# Reading an Interface: A Nanobody against Thioesterase III

The target is bacterial thioesterase III, a member of an enzyme family that cleaves thioester bonds. The binder is a nanobody, a single antibody domain of 112 residues, numbered here sequentially along the chain. Structures and outcomes alike are computed, by judging modelled interfaces; nothing is measured.

Target sequence: MPISPTYVKSFTIPQNAIDENGHVNNVVYVQWMQDIAVEHYASIGGIEAQGPDATWVVRSHKVEYFLPAYEGEEVEVRTWVENIQRVRSLRKYEFVRKADEKILVKGETDWVFVDIKSGRPLAIPKEVAGVFEDLGMSEK

Starting nanobody: EVQLVESGGGLVQAGGSLRLSCVASGIGSLGYFMAWYRQPPGNERDWVATIAISGTYYADSVKGRFTVSRDNAKNTLYLQMNSLEPEDTATYYCWDGLRDIWGQGTLVTVSS

In silico complex, binder last:
Amino acid sequence: MPISPTYVKSFTIPQNAIDENGHVNNVVYVQWMQDIAVEHYASIGGIEAQGPDATWVVRSHKVEYFLPAYEGEEVEVRTWVENIQRVRSLRKYEFVRKADEKILVKGETDWVFVDIKSGRPLAIPKEVAGVFEDLGMSEK
Amino acid sequence: EVQLVESGGGLVQAGGSLRLSCVASGIGSLGYFMAWYRQPPGNERDWVATIAISGTYYADSVKGRFTVSRDNAKNTLYLQMNSLEPEDTATYYCWDGLRDIWGQGTLVTVSS
Repeated sequence: MPISPTYVKSFTIPQNAIDENGHVNNVVYVQWMQDIAVEHYASIGGIEAQGPDATWVVRSHKVEYFLPAYEGEEVEVRTWVENIQRVRSLRKYEFVRKADEKILVKGETDWVFVDIKSGRPLAIPKEVAGVFEDLGMSEK
Repeated sequence: EVQLVESGGGLVQAGGSLRLSCVASGIGSLGYFMAWYRQPPGNERDWVATIAISGTYYADSVKGRFTVSRDNAKNTLYLQMNSLEPEDTATYYCWDGLRDIWGQGTLVTVSS
């Protein structure tokens, strides 16, 4: 069960995302996943809550490609936190083509909360976990 | 497997500048959590700087003088070192924090 509200953003697929095969480069989706995750986290106060001595790193991405997408298509990106464990957060993503409401790509990222010096996992403080919970789309 | 190779070290006078490079080679890319450490002669390794997805972080002793950056197209991590002091003399190592891979180091000597 998701512990955070879904964060939603729409954008038009730019030409620079297109590879030699004429559709969105599969690797570009990983960049978009990371971008929207940081945007969501910042928008709900996460950067302030975590403080100066900790950050989040990616342990892994999983990406499933269902349909190709093309320059000029409108895409709605949806992301939410599915769960938080002691040191990890599972984030999920859906990329949906607006014209026909079809899912283009599904993704997930295993984020780990770490010390900025050692890279060692840290327990997620209640303040940080709290920015995801029960906030809805509220403050934005 | 990924290998990290540092370069750009050398002898420089106090107040000078150097730019260190760390190239990720082999199969793979520069990691998402990279750091610079330094080991002064006869001492333990000290943390210098970290670059992560959401930002850059510095030891107090180098803030304002050193800048960490990355060029993903070149699989290269950089450390720009300005206003060098004799206390900055050390072997500098890049570290992939998630893979726990260290480079072999590049020596920086700052003379007074």

In the starting model, the nanobody sits on a largely nonpolar target surface built from strand residues (Thr55, Val57, Val58, Trp111, Val114), a nearby helix (Gln34) and a loop (Ile116 to Gly119). From CDR1, Tyr32 rests against target Gln34, and Phe33 covers Thr55, Val57, Val114, Ile116 and Gly119. From CDR2, Thr50 hydrogen-bonds to the backbone of Ile116, Ile53 touches Val58 and Trp111, Ser54 hydrogen-bonds to Thr55, and Tyr57 both hydrogen-bonds to Thr55 and lies against Thr55 and Ile116. In CDR3, Trp95 meets Ser118 and Leu98 meets Val57. Framework residues Tyr37 and Trp47 add contacts with Lys117, and Trp47 also touches Ile116. This design is the first incumbent: each trial changes the incumbent of the moment, and a mutation is kept only if the variant is predicted to bind better.

## Trial 1: threonine 50 to phenylalanine

Binder Thr50, in CDR2, uses its side chain to hydrogen-bond to the backbone of target Ile116. What happens when a large aromatic ring replaces this small polar group?

Result: The mutation is computed to be unfavorable, and the incumbent stays. The model does not settle on a reliable placement for the variant, so no new contacts can be read. A likely reason is that phenylalanine is bulkier and its side chain cannot form the hydrogen bond.

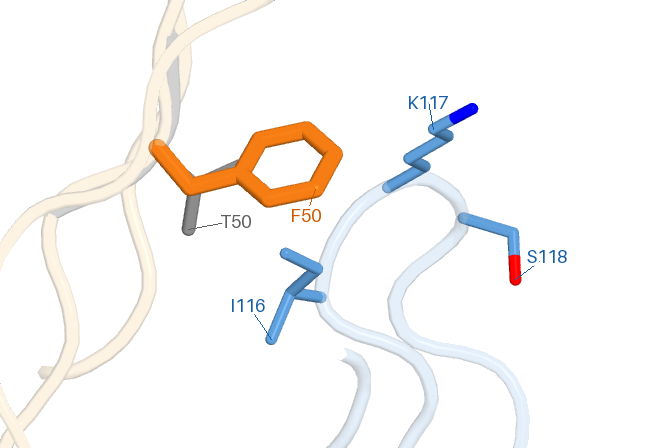
Threonine 50 to phenylalanine, with the old side chain in gray, the new one in orange and target residues Ile116, Lys117 and Ser118 in blue, the variant laid onto the earlier design's pose. Here and below, any dashes link polar atoms that lie close in one sampled model; the text goes by what most predictions agree on, which may be fewer bonds.

## Trial 2: tyrosine 32 to aspartate, phenylalanine 33 to tyrosine

These CDR1 neighbors change together. Tyr32 touches target Gln34, while Phe33 covers the nonpolar patch around Val57, Val114 and Ile116. Can the site accept a negative charge at 32 and an added hydroxyl at 33?

Result: The pair is predicted to bind much worse and is dropped. Its modelled interface is too uncertain to interpret. Placing a charge beside a mostly nonpolar surface may be costly, but the trial cannot say which mutation does the harm.

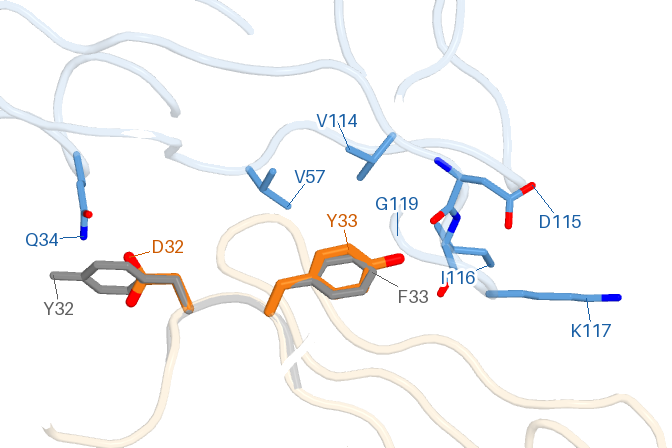
Tyrosine 32 to aspartate and phenylalanine 33 to tyrosine, near target residues Gln34, Val57, Val114 and Ile116, the variant laid onto the earlier design's pose.

## Trial 3: phenylalanine 33 to leucine, serine 54 to isoleucine

Phe33 still spans Thr55, Val57, Val114, Ile116 and Gly119 on the target; Ser54, in CDR2, hydrogen-bonds to Thr55. What does the design gain or lose by trimming the first and making the second nonpolar?

Result: Together the mutations are computed to be highly favorable, and the variant becomes the incumbent. Leu33 keeps only Val57, but Ile54 reaches target Tyr41, Ile47 and Trp56. Elsewhere, Tyr32 now touches Val58 and Trp95 adds Lys117. The new nonpolar contacts of Ile54 probably help, though the credit cannot be divided between the two.

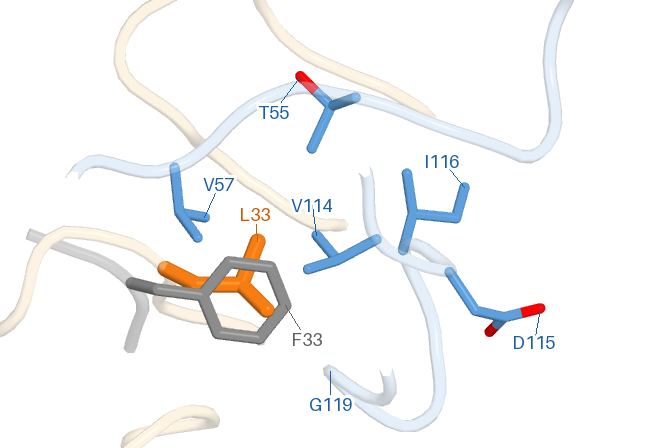
Phenylalanine 33 to leucine, near target residues Thr55, Val57, Val114 and Ile116.

## Trial 4: isoleucine 53 to proline

In the incumbent, Ile53 of CDR2 lies against target Gln34, Val58 and Trp111. Does a more compact nonpolar residue serve as well?

Result: This variant is predicted to bind better, so proline 53 is carried forward. Pro53 still touches Gln34 and Trp111, and exchanges Val58 for Val57. The contacts are nearly equivalent and do not fully explain the gain; a compact nonpolar side chain may simply fit better here.

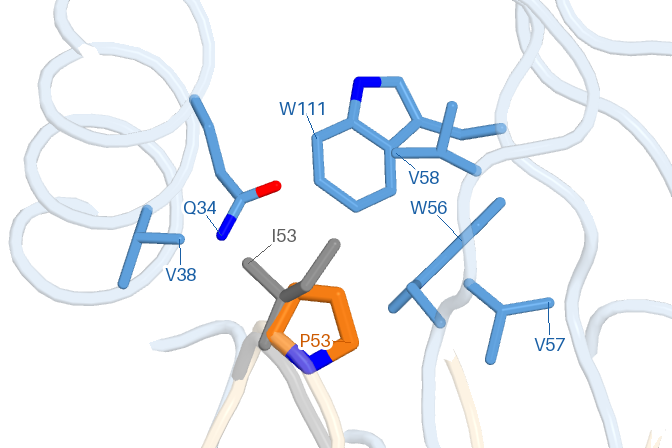
Isoleucine 53 to proline, near target residues Gln34, Val57, Val58 and Trp111.

## Trial 5: proline 53 to phenylalanine

Pro53 now touches target Gln34, Val57 and Trp111. With an aromatic target residue so close, would an aromatic ring on the binder do more?

Result: It is computed to be strongly unfavorable, and proline remains. The variant's placement cannot be trusted, so its contacts are unknown. Size is the likely problem, since phenylalanine is nonpolar too but much larger.

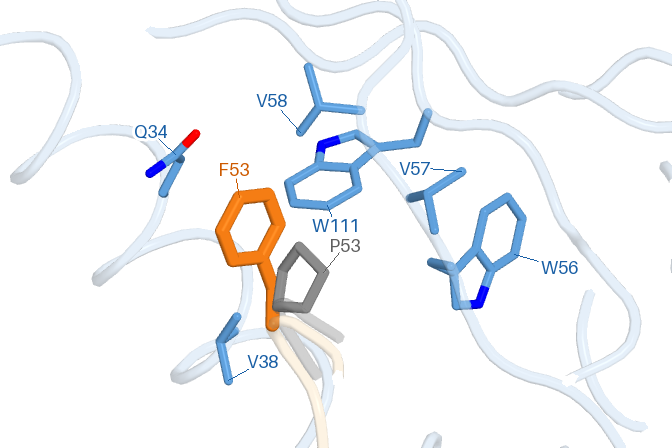
Proline 53 to phenylalanine, near target residues Gln34, Val57 and Trp111.

## Trial 6: leucine 33 to aspartate

Leu33 has one target contact, Val57. How much does it matter that this side chain is nonpolar?

Result: A great deal, by prediction: the variant is expected to bind much worse, and the incumbent is unchanged. Asp33 stays beside Val57, but Thr50 loses its hydrogen bond to the Ile116 backbone, Ala52 loses Thr55, and Pro53 loses Val57. Tyr32 picks up His61. The likely cause is a charged group set against a nonpolar valine.

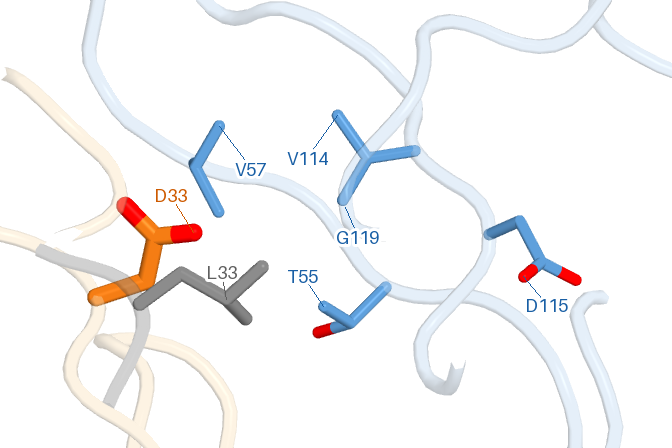
Leucine 33 to aspartate, near target residues Thr55, Val57 and Val114.

## Trial 7: alanine 52 to isoleucine, proline 53 to serine

Ala52 touches target Thr55, and Pro53 touches Gln34, Val57 and Trp111. What if the first grows while the second becomes small and polar?

Result: The double variant is predicted to bind much worse and is set aside. No dependable interface emerges from the model. Extra bulk at 52 and lost nonpolar surface at 53 could each contribute, and this trial does not separate them.

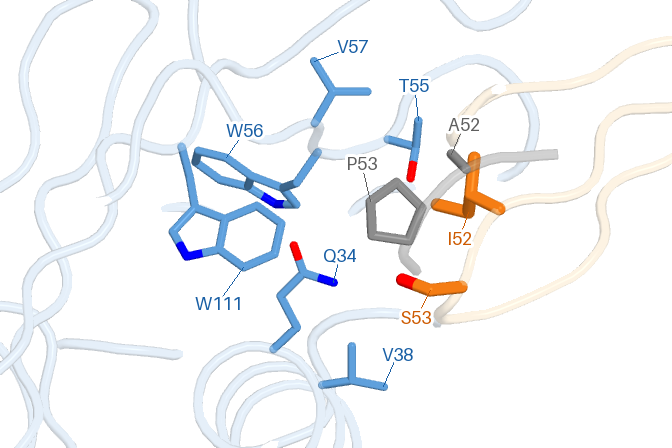
Alanine 52 to isoleucine and proline 53 to serine, near target residues Gln34, Thr55, Val57 and Trp111.

## Trial 8: serine 29 to phenylalanine, proline 53 to isoleucine

Ser29, in CDR1, has no steady contact with the target. Pro53 keeps its three, and this trial returns isoleucine to that position. Does the combination help?

Result: It is computed to be unfavorable, and the incumbent holds. Phe29 finds no steady contact either, while Ile53 retains only Trp111. The lost contacts at 53 may account for the drop, but an effect of Phe29 cannot be excluded.

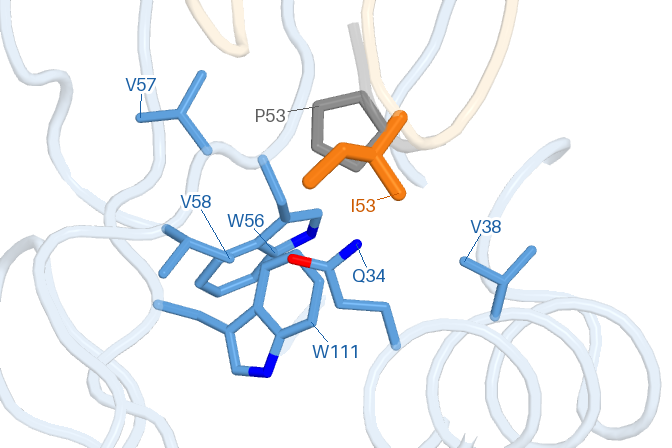
Proline 53 to isoleucine, near target residues Gln34, Val57, Val58 and Trp111.

## Trial 9: alanine 52 to tyrosine

Ala52 is a small CDR2 residue resting on target Thr55. Is there room for a large aromatic side chain?

Result: Apparently not: the variant is predicted to bind much worse, and alanine is retained. The modelled pose is not reliable enough to show where Tyr52 goes. Its bulk is the probable obstacle.

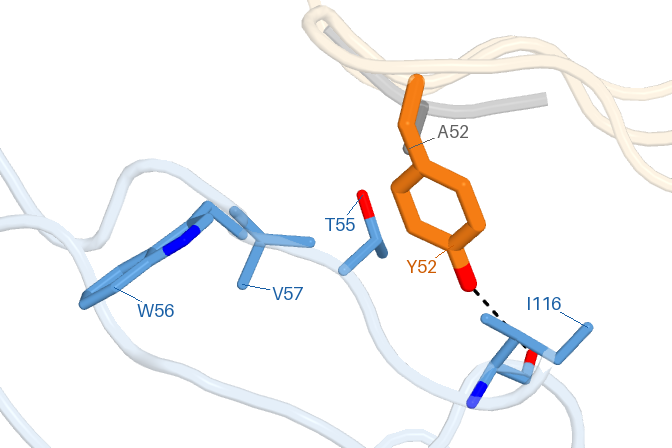
Alanine 52 to tyrosine, near target residues Thr55, Trp56, Val57 and Ile116.

## Trial 10: proline 53 to tryptophan

Pro53 sits by target Gln34, Val57 and Trp111. Could tryptophan, the largest side chain, cover more of this surface?

Result: The mutation is computed to be strongly unfavorable, so proline 53 stays. Again the model offers no trustworthy contacts. As with phenylalanine, the side chain is probably too large.

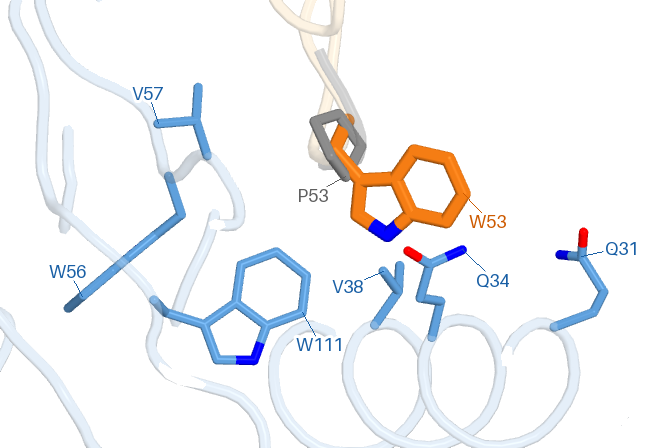
Proline 53 to tryptophan, near target residues Gln31, Gln34, Val57 and Trp111.

## Trial 11: leucine 33 to isoleucine, tyrosine 57 to arginine

Leu33 touches target Val57. Tyr57, in CDR2, hydrogen-bonds to Gln50 and Thr55 and lies against Thr55 and Ile116. What follows from a subtle change of shape at 33 and a positive charge at 57?

Result: The pair is predicted to bind much worse and is not kept. Ile33 still meets Val57, but Arg57 trades its bonds to Gln50 and Thr55 for one to the Pro52 backbone, touching Pro52 and Ile116. Leu98 also loses Val57. Losing tyrosine's contacts is a plausible cause, yet the two mutations remain entangled.

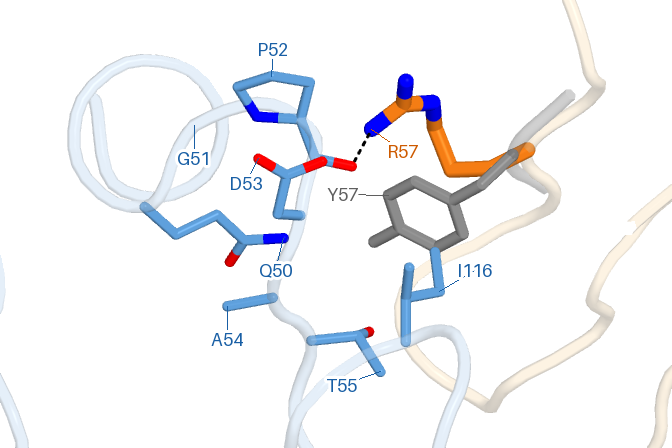
Tyrosine 57 to arginine, near target residues Gln50, Pro52, Thr55 and Ile116.

## Trial 12: tyrosine 32 to serine

Tyr32 of CDR1 touches target Val58. What happens if its aromatic ring is removed and only a small hydroxyl-bearing side chain is left?

Result: The variant is predicted to bind better and becomes the incumbent. Ser32 touches Val57 and Val58, and its side chain hydrogen-bonds to the Val58 backbone. That small, uncharged polar group probably suits the strand edge of this contact better than the ring did.

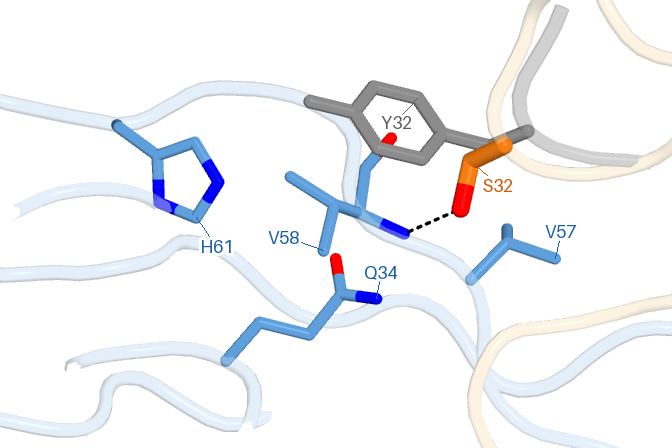
Tyrosine 32 to serine, near target residues Gln34, Val57, Val58 and His61.

## Trial 13: tyrosine 57 to arginine

Arginine at 57 now appears alone, with Leu33 intact and Ser32 in place. Tyr57 again bonds to target Gln50 and Thr55 and covers Thr55 and Ile116. How does the single mutation fare?

Result: It is computed to be unfavorable, and tyrosine stays. Arg57 hydrogen-bonds to the backbones of Gly51 and Pro52 and touches Pro52 and Ile116, while Thr50 loses its bond to the Ile116 backbone. The new bonds seem not to repay the lost contacts with Gln50 and Thr55.

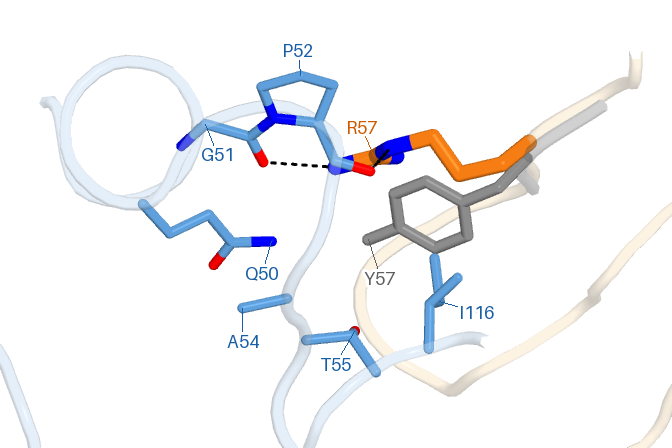
Tyrosine 57 to arginine, near target residues Gln50, Gly51, Pro52, Thr55 and Ile116.

## Trial 14: tyrosine 57 to glutamate

The same tyrosine, with the same contacts, now gives way to a negative charge. Can glutamate find a partner on the target?

Result: It does, yet the variant is predicted to bind much worse, and the incumbent survives. The nanobody is modelled in a different pose, where Glu57 forms a salt bridge with target Lys9 but also lies against Glu39, whose like charge should repel it. Losing tyrosine's original contacts may destabilize the earlier pose.

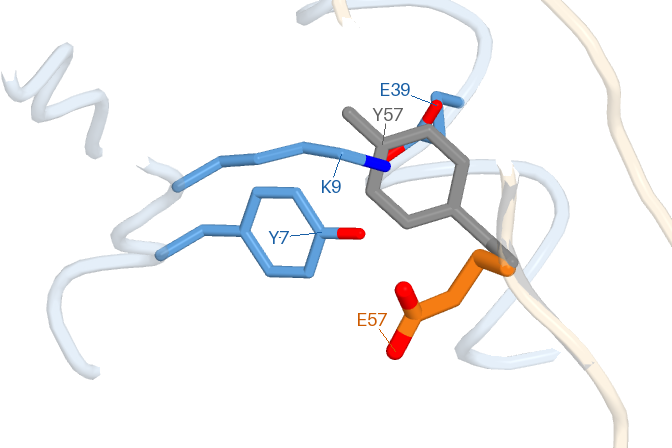
Tyrosine 57 to glutamate, near target residues Tyr7, Lys9 and Glu39, the old binder laid onto the new pose.

## Trial 15: leucine 33 to isoleucine

This mutation also returns alone. Leu33 touches target Val57. Does moving the branch of a nonpolar side chain of equal size matter?

Result: Hardly: the variant is computed to be neither favorable nor unfavorable, and leucine is kept. Ile33 touches Val57 and gains Ile116, while Leu98 loses Val57. The similar size and nonpolar character of the two residues likely explain the near tie.

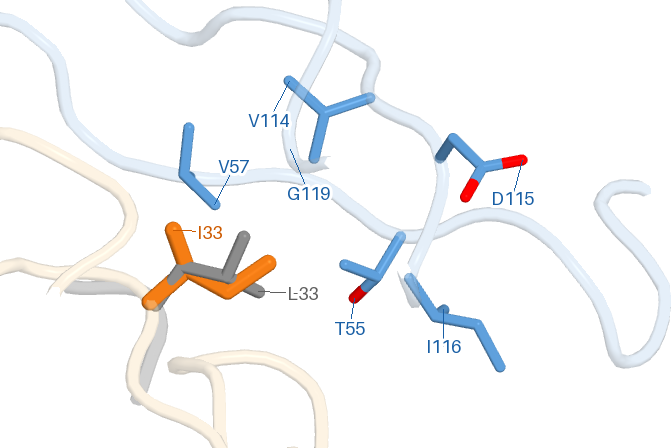
Leucine 33 to isoleucine, near target residues Thr55, Val57, Val114 and Ile116.

## The best design

The overall best is the variant from Trial 12. It differs from the start by serine 32, leucine 33, proline 53 and isoleucine 54, and is predicted to bind much better than the starting design, through a confidently modelled interface.

Final nanobody: EVQLVESGGGLVQAGGSLRLSCVASGIGSLGSLMAWYRQPPGNERDWVATIAPIGTYYADSVKGRFTVSRDNAKNTLYLQMNSLEPEDTATYYCWDGLRDIWGQGTLVTVSS

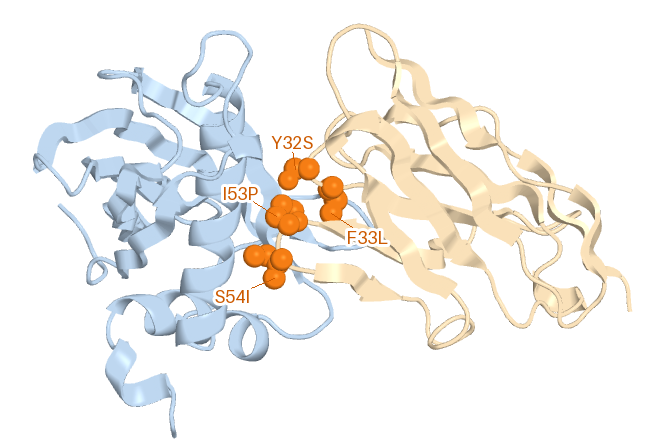
The whole final complex, with the target in pale blue, the binder in pale orange and the side chains that differ from the start as orange spheres.

## What this target wants from a binder

The predictions favor a nonpolar CDR1 and CDR2 surface with a few well-placed polar groups. At 33, against target Val57, leucine and isoleucine are nearly interchangeable, while aspartate is strongly disfavored. At 32, small, uncharged serine is preferred to tyrosine; aspartate fared badly only alongside another mutation, so its own effect is unsettled.

In CDR2, position 53 favors compact proline by Gln34 and Trp111. Phenylalanine and tryptophan are much worse, and isoleucine is less favored; serine was tried only in a pair. Position 52 favors small alanine beside Thr55, with tyrosine clearly disfavored and isoleucine suspect. Position 54 appears to want a nonpolar side chain reaching Tyr41, Ile47 and Trp56, though isoleucine arrived together with leucine 33.

Two polar contacts deserve protection. Threonine 50 bonds to the Ile116 backbone, and phenylalanine there is unfavorable. Tyrosine 57 combines hydrogen bonds to Gln50 and Thr55 with an aromatic face, and neither arginine nor glutamate replaces it. Tyr37, Trp47, Trp95 and Leu98 also touch the target, but they were never varied, so their importance is untested. Above all, the predictions advise against bulk at 52 and 53 and charge at 33 and 57.